Student: The target is a VRR-NUC domain containing protein from an uncultured Caudovirales phage.

Target sequence: MTNPPIKQSESHLQQQCVKWLQFQYSSLVWFHVPNGGQRNIREAVRFKREGVKAGVADIILLRPNKSKHGLLIELKTKSGKQSPDQKEFQKQTEFWNYQYSVCRNLDEFMKCVNDYVLNI

Starting minibinder sequence: GKKRNNLAVMPIGKFYLVAFSFEDGKENAALVLQADKGEEEEILKELREEAEDLPKEAREFLEKNLPKVERFIREGKKGPLVITKTN

Folding the sequences together gives this model.
């Protein structure tokens, strides 16, 4: 039984997922959306406009598959839950024909992306 | 080596998400614009104002492609606009 020696943030999970995506799918158009946390000042400023929604997904893959315009992924660790803003963002993206997924570890992320890309 | 830069404009319900990815995703930026105002010129004004806070490379990439982005927003298309340039 391993001790969880380090309380890993969503930022660590994001880094793992982005690194895997860069390695496995270097040819695809994808975006990592900076969403709060300790960011440089420029990232923080981009989300402060009135009416701007907190809750935008962490990773966006803009490769259409058979049925969807793209894949948006929210990363959560442990027992993290979607905020109301994140749930509303999910509803909007799904209504407008994107796939929205919540992934809680690297294995879930890899499966989600692979399954999405293979649905052609 | 070869690097890809990407710009996407994504209509998502009440807003547009404008996202940038540089050097194959090593540098990223994003803007969210209020789409539910109902006036394209107000949305475009907001885009220009918000662009001033973008990193220089993202701002310049947007500016070079601004006519396409403006046309896309005015046409009210449902799917995303994606612009890619390989350097």
């Amino acid at each position: 039984m391993t001790n969880p020696p380090i309380k890993q943030s969503e930022s660590h999970l994001q880094q793992q997922c982005v690194k895997w995506l860069q390695f496995q799918y270097s040819s695809l158009v994808w975006f990592h959306v900076p969403n709060g946390g300790q960011r440089n000042i420029r990232e923080a400023v981009r989300f402060k406009r009135e009416g701007v929604k907190a809750g935008v997904a962490d990773i966006i893959l803009l490769r259409p598959n058979k049925s969807k315009h793209g894949l948006l992924i929210e990363l959560k660790t442990k027992s993290g839950k979607q905020s109301p803003d994140q749930k509303e963002f999910q509803k909007q993206t799904e209504f407008w024909n994107y796939q929205y997924s919540v992934c809680r570890n690297l294995d879930e992320f890899m499966k989600c992306v692979n399954d999405y890309v293979l649905n052609i | 080596g070869k690097k890809r830069n990407n710009l996407a404009v994504m209509p998502i319900g009440k807003f547009y998400l404008v996202a940038f990815s540089f050097e194959d995703g090593k540098e990223n930026a994003a803007l969210v614009l209020q789409a539910d105002k109902g006036e394209e010129e107000e949305i475009l004004k907001e885009l220009r104002e918000e662009a001033e806070d973008l990193p220089k490379e993202a701002r310049e990439f947007l500016e070079k492609n601004l006519p396409k982005v403006e046309r896309f927003i005015r046409e009210g298309k449902k799917g995303p606009l994606v612009i890619t340039k390989t350097n």

Every structure and effect here comes from a computed prediction of the interface, not from measurement.

In the first trial, does E to N at position 49 make the binder stick better?

Tutor: No, predicted binding stays roughly where it is. This position in the binder's first helix makes no steady target contact as glutamate or asparagine, which probably explains why removing the charge matters so little. The starting design remains the running best.

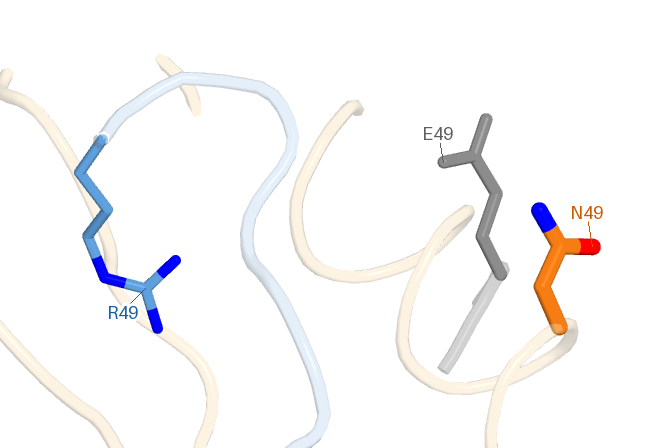
E to N at position 49 is shown with target R49, with the old side chain gray, the new one orange and the target blue. These views use one predicted model apiece and draw its polar contacts as dashes; the description keeps to bonds found in a majority of the models.

Student: Is the variant with R to H at position 4 and S to M at position 21 worth pursuing?

Tutor: No, it is predicted to bind far worse. Binder R4, in the first strand, hydrogen-bonds to the backbone of target S26, S27 and L28, while binder S21, in the second, rests against target F31. Histidine may be too short to replace arginine, but the variant cannot be placed reliably on the target, and neither mutation can be singled out.

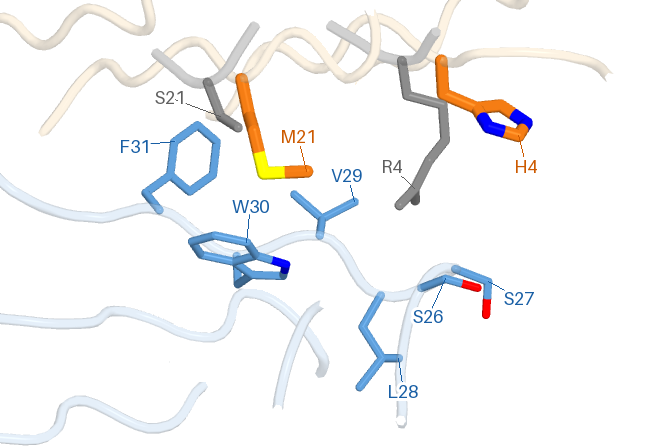
R to H at position 4 and S to M at position 21 are shown with target S26 through F31.

Student: What affinity change is expected from F to I at position 20 with E to R at position 46?

Tutor: A predicted increase, so both mutations enter the running best. Binder position 20 only grazes target F31 either way. In the first helix, binder E46 hardly reaches target R49, whereas the arginine forms a salt bridge with target E50. The binder also shifts, pairing its N28 and A30 backbones with those of target R46 and K48. The charge match plausibly helps, though it is not tested alone.

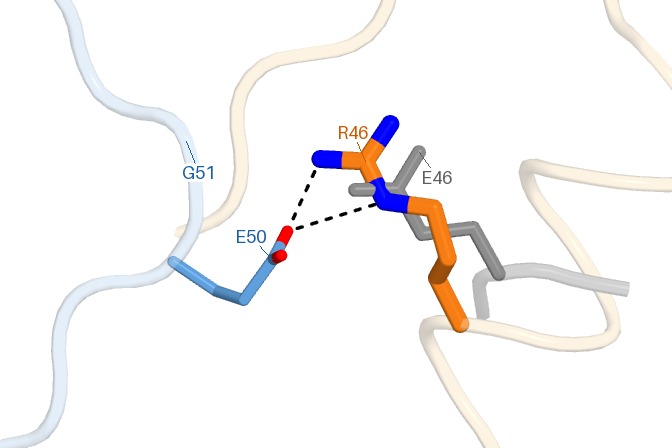
E to R at position 46 is shown with target E50 and G51, the old binder overlaid on the new pose.

Student: Does binding get better or worse with R to G at position 4 and E to A at position 50?

Tutor: Far worse, the prediction says. Binder R4 loses its contact with target S27. Binder E50, in the first helix, gives up a salt bridge and hydrogen bond with target K48, and the pose moves. Alanine also removes a like charge near target E50, but any relief appears outweighed.

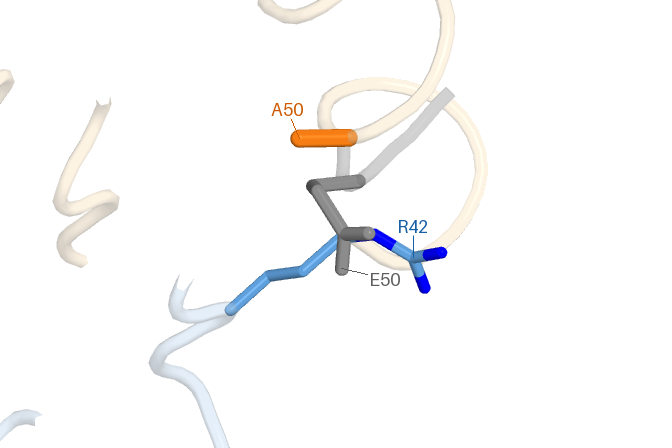
E to A at position 50 is shown with target R42, the old binder overlaid on the new pose.

Student: Do L to P at position 17 and E to R at position 27 reduce affinity?

Tutor: Yes, predicted affinity falls sharply. Binder L17 brushes target V56 and I60, and the binder's loop residue E27 lies against target A44. Neither replacement holds a steady contact in the altered pose. Proline lacks a backbone NH and may distort the second strand, although the charge reversal could contribute.

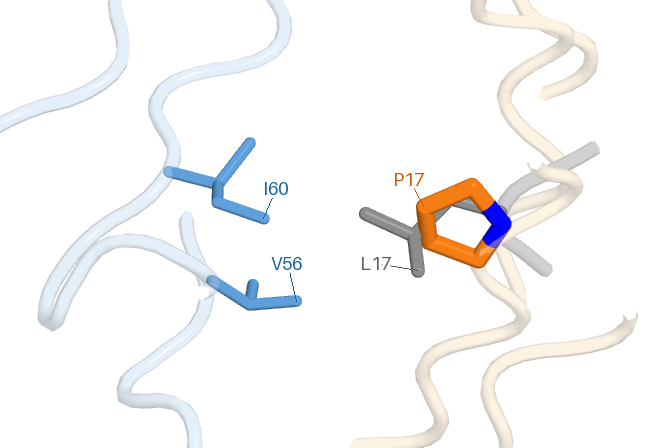
L to P at position 17 is shown with target V56 and I60.

Student: Do A to G at position 30 and L to I at position 33 make the binder stick better?

Tutor: No, modelled binding is about the same, and neither is kept. In the third strand, glycine loses alanine's contact with target F47 but retains the backbone hydrogen bonds to target R46 and K48, which need no side chain. Isoleucine meets target E50 as leucine does, and binder L17 picks up target F89.

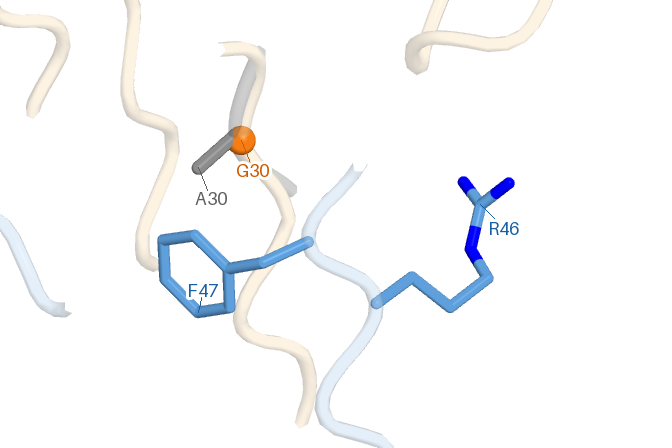
A to G at position 30 is shown with target R46 and F47.

Student: Is N to L at position 6 with K to Q at position 26 worth pursuing?

Tutor: No, it is expected to bind worse. Binder N6, in the first strand, touches target V29 and F31; leucine trades F31 for target L62. Binder loop position 26 only skims the target either way. Binder A8 also leaves target F31, and backbone bonds to target R46 and K48 disappear, so the cost may be spread out.

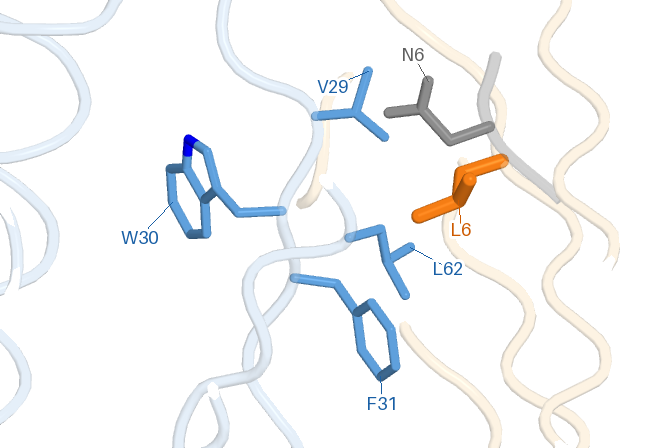
N to L at position 6 is shown with target V29, W30, F31 and L62.

Student: What is the expected affinity change for Q to H at position 34 with D to N at position 53?

Tutor: A computed decrease. Binder Q34, in the third strand, bonds to the backbone of target E50 and K53; in the shifted pose, histidine pairs with target A44 instead. Binder D53, in the first helix, has a salt bridge with target K48 that neutral asparagine cannot keep, and it settles against target R42. Either loss could matter.

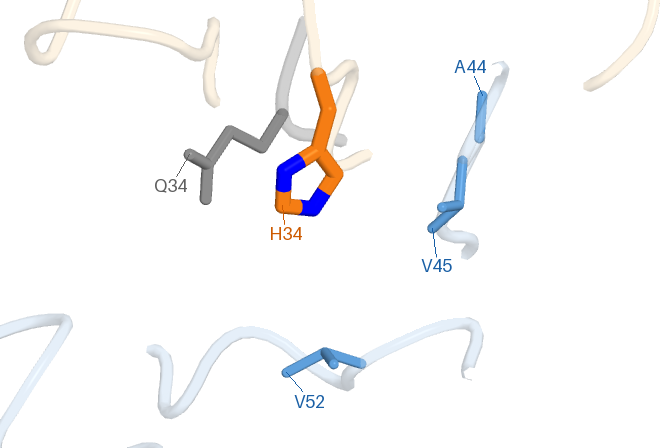
Q to H at position 34 is shown with target A44, V45 and V52, the old binder overlaid on the new pose.

Student: Is binding better or worse with L to Q at position 33 and E to R at position 50?

Tutor: Far worse, by the prediction. Binder L33 leans on target E50, and binder E50 pairs with target K48; neither replacement keeps a steady contact, and the binder moves. Arginine may be repelled by that lysine. Both trials removing this glutamate fare badly, though each includes another mutation.

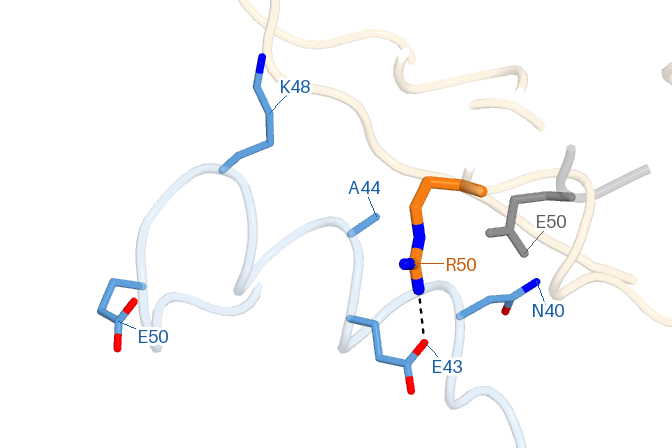
E to R at position 50 is shown with target N40, E43, A44, K48 and E50.

Student: Do N to Y at position 6 and A to W at position 30 reduce affinity?

Tutor: Yes, modelled affinity drops steeply. Tyrosine keeps target V29 but loses F31. Tryptophan reaches target F31, V33 and I60 in a changed pose, without alanine's backbone bonds to target R46 and K48. New hydrophobic contacts apparently need not repay what a rearrangement costs.

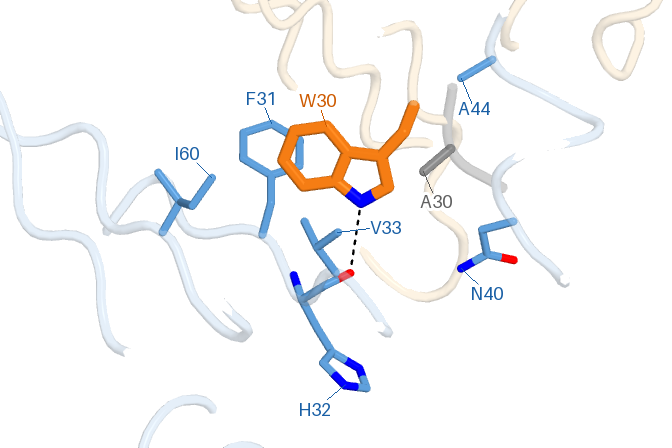
A to W at position 30 is shown with target F31, V33 and I60, the old binder overlaid on the new pose.

Student: Does A to L at position 30 alone make the binder stick better?

Tutor: No, predicted binding is worse. Leucine makes only glancing contacts, including target V33 and V56. The binder shifts, and its positions 30 and 32 lose their backbone pairing with the target. Since the glycine variant holds up and the tryptophan variant does not, this pose seems to need a small residue here.

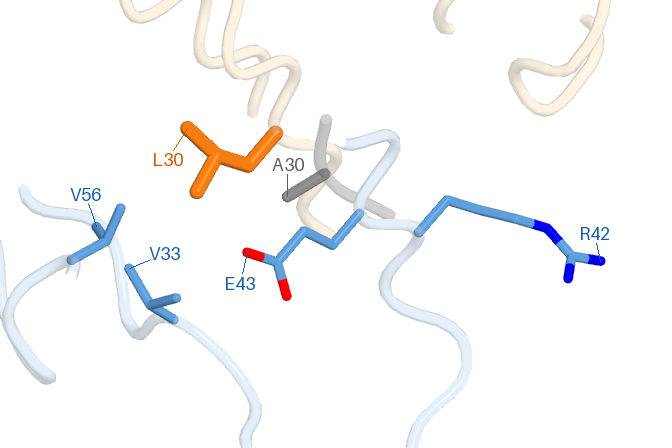
A to L at position 30 is shown with target V33, R42, E43 and V56, the old binder overlaid on the new pose.

Student: Is G to K at position 79 worth pursuing?

Tutor: Yes, it is predicted to bind better and joins the running best. The loop glycine scarcely reaches target H69, whereas lysine's long side chain lies against it. Binder P11 gains a backbone hydrogen bond to target Y98, and binder I12 and L17 meet target Y98 and F89, respectively. The benefit may therefore extend beyond the loop.

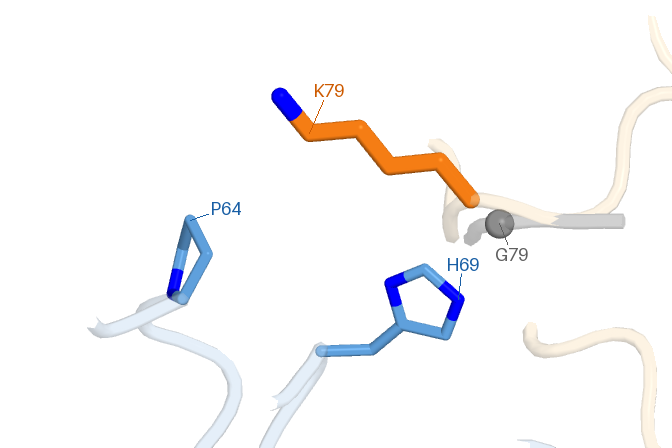
G to K at position 79 is shown with target P64 and H69.

Student: What affinity change is expected from N to D at position 28 with V to A at position 82?

Tutor: A large predicted decrease. The binder's loop residue N28 pairs with the backbone of target A44 and R46, and its fourth-strand V82 sits against target V29 and L62. Both sets of contacts vanish as the pose changes. Alanine is probably too short for that hydrophobic patch, but aspartate may share the blame.

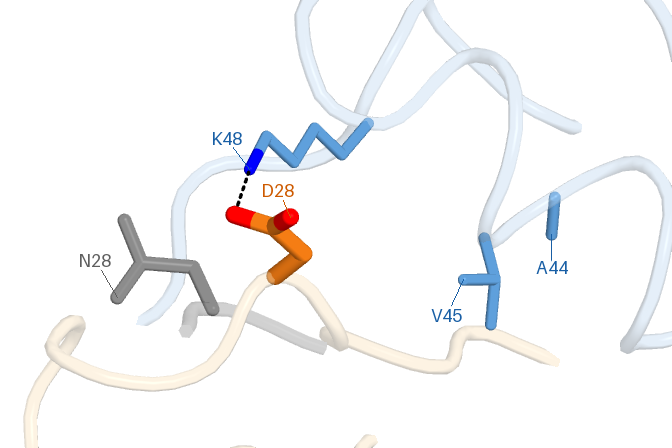
N to D at position 28 is shown with target A44, V45 and K48.

Student: Does binding get better or worse with A to L at position 19 and A to G at position 35?

Tutor: Better, according to the prediction, and both enter the running best. In the second strand, alanine touches target F31, while leucine also reaches target I60. Binder loop position 35 has no steady contact either way. The pose adjusts, bringing binder I12 onto target F89 and losing backbone bonds to target R46 and K48. Fuller hydrophobic packing plausibly outweighs those losses, though leucine is not tested alone.

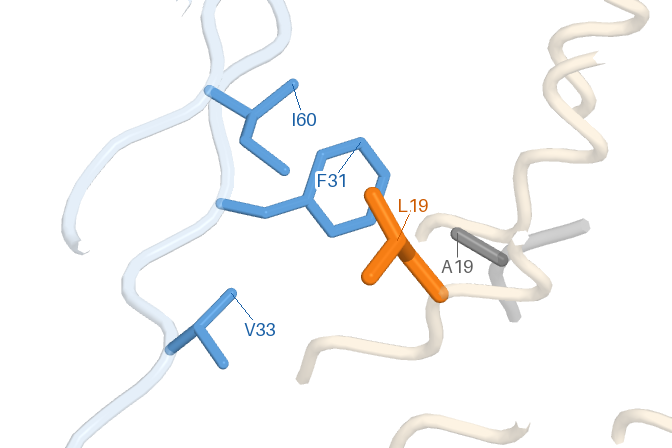
A to L at position 19 is shown with target F31, V33 and I60.

Student: Do P to R at position 11 and V to G at position 82 reduce affinity?

Tutor: Yes, computed affinity is far lower. In the first strand, arginine loses proline's backbone hydrogen bond to target Y98. Glycine lets go of target V29 and L62, and the binder shifts. Shrinking binder V82 again accompanies a large loss, suggesting its bulk matters without proving it.

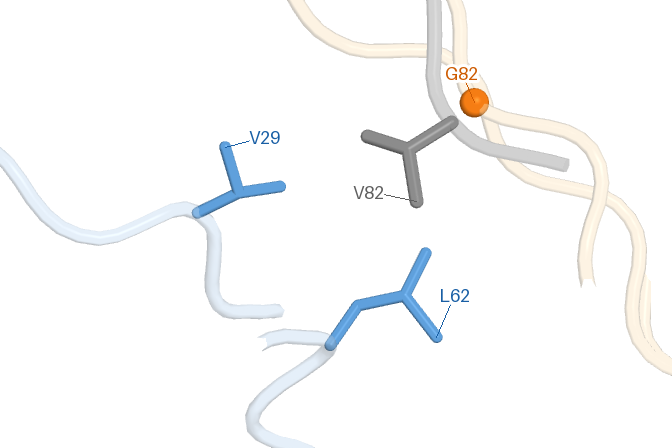
V to G at position 82 is shown with target V29 and L62.

Student: Does F to I at position 15 make the binder stick better?

Tutor: No, it makes predicted binding far worse. Binder F15, in the second strand, rests on target V52, while isoleucine finds no steady partner. The ring's reach may matter, although this contact alone hardly explains so large a drop.

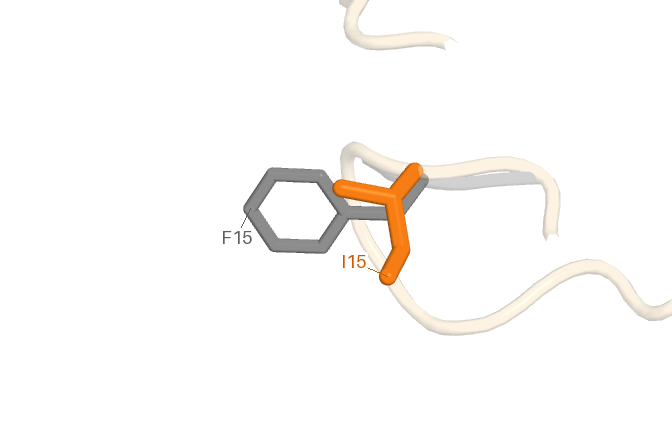
F to I at position 15 is shown with the old binder overlaid on the new pose and no target residue close enough to draw.

Student: Is S to K at position 21 worth pursuing?

Tutor: Not for binding, which is predicted to be about unchanged, so serine stays. Lysine keeps the contact with target F31 and adds a hydrogen bond to the backbone of target W30. That bond may merely repay the cost of ordering a flexible side chain and displacing water.

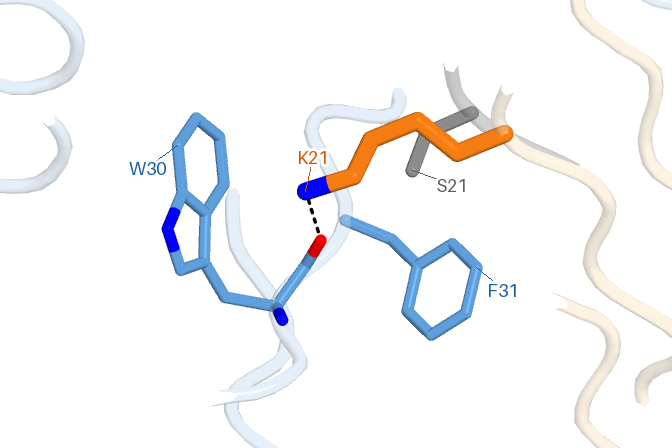
S to K at position 21 is shown with target W30 and F31.

Student: What is the expected affinity change for A to M at position 8 with S to A at position 21?

Tutor: A large modelled decrease. Binder position 21 still touches target F31, and methionine, in the first strand, extends from F31 to target V29 and L62. But the pose moves: binder R4 loses its bond to target L28, and binder N6 and I12 leave target F31 and F89, respectively. Methionine may crowd a close fit, though its effect is not isolated.

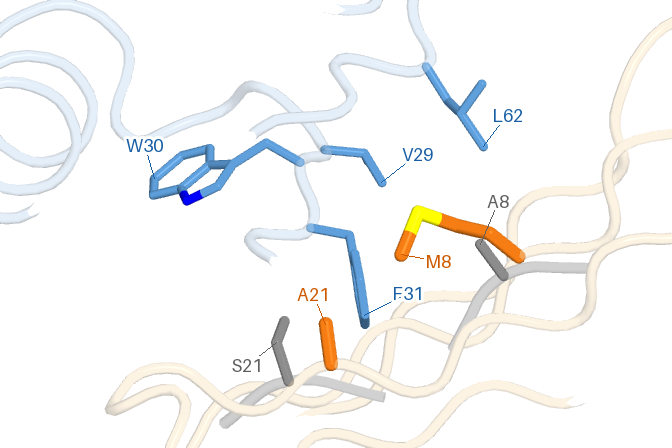
A to M at position 8 and S to A at position 21 are shown with target V29, W30, F31 and L62.

Student: Which design is best overall?

Tutor: The one combining A to L at position 19, F to I at position 20, A to G at position 35, E to R at position 46 and G to K at position 79. It is predicted to bind far better than the start, with a confidently modelled interface.

Final sequence: GKKRNNLAVMPIGKFYLVLISFEDGKENAALVLQGDKGEEEEILKRLREEAEDLPKEAREFLEKNLPKVERFIREGKKKPLVITKTN

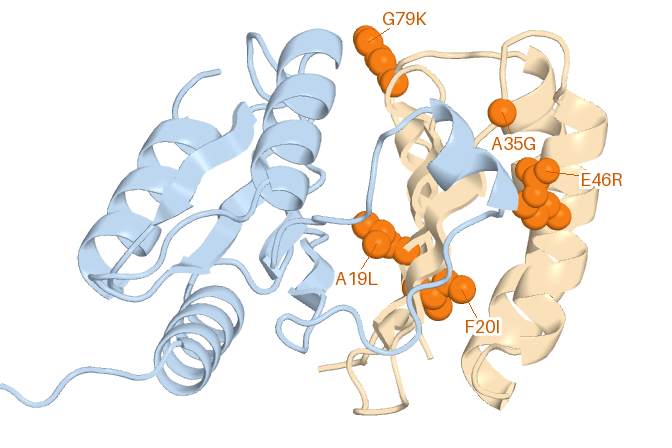
The final complex is shown with the target pale blue, the binder pale orange and side chains that differ from the start as orange spheres.

Student: What does this target want from a binder?

Tutor: The predictions favor well-fitted hydrophobic side chains on the binder's strands. Binder L19 covers target F31 and I60, and binder V82 covers target V29 and L62. Binder M10 reaches target I60, L62, L72 and Y98, while binder I12 meets target F89, Q92 and T93. The binder's aromatic F15 rests on target V52, and its L17 and V32 on target V56 and F47.

Around these, they favor binder R4 bonding to the backbone of target S26 through L28, the binder's P11 backbone bonding to target Y98, and a long side chain at binder position 79 against target H69. Binder N6, A8 and S21 sit against target F31, with lysine tolerated at 21. The salt bridges and backbone pairing around target R46 to E50 appear in intermediate designs but not the final one, so they seem to depend on the pose.

The predictions argue against isoleucine at binder position 15 and, in the earlier pose, bulk at 30. Less certainly, because those mutations come paired, they also disfavor replacing binder R4, shrinking binder V82, enlarging positions 6 or 8, and putting proline at 17.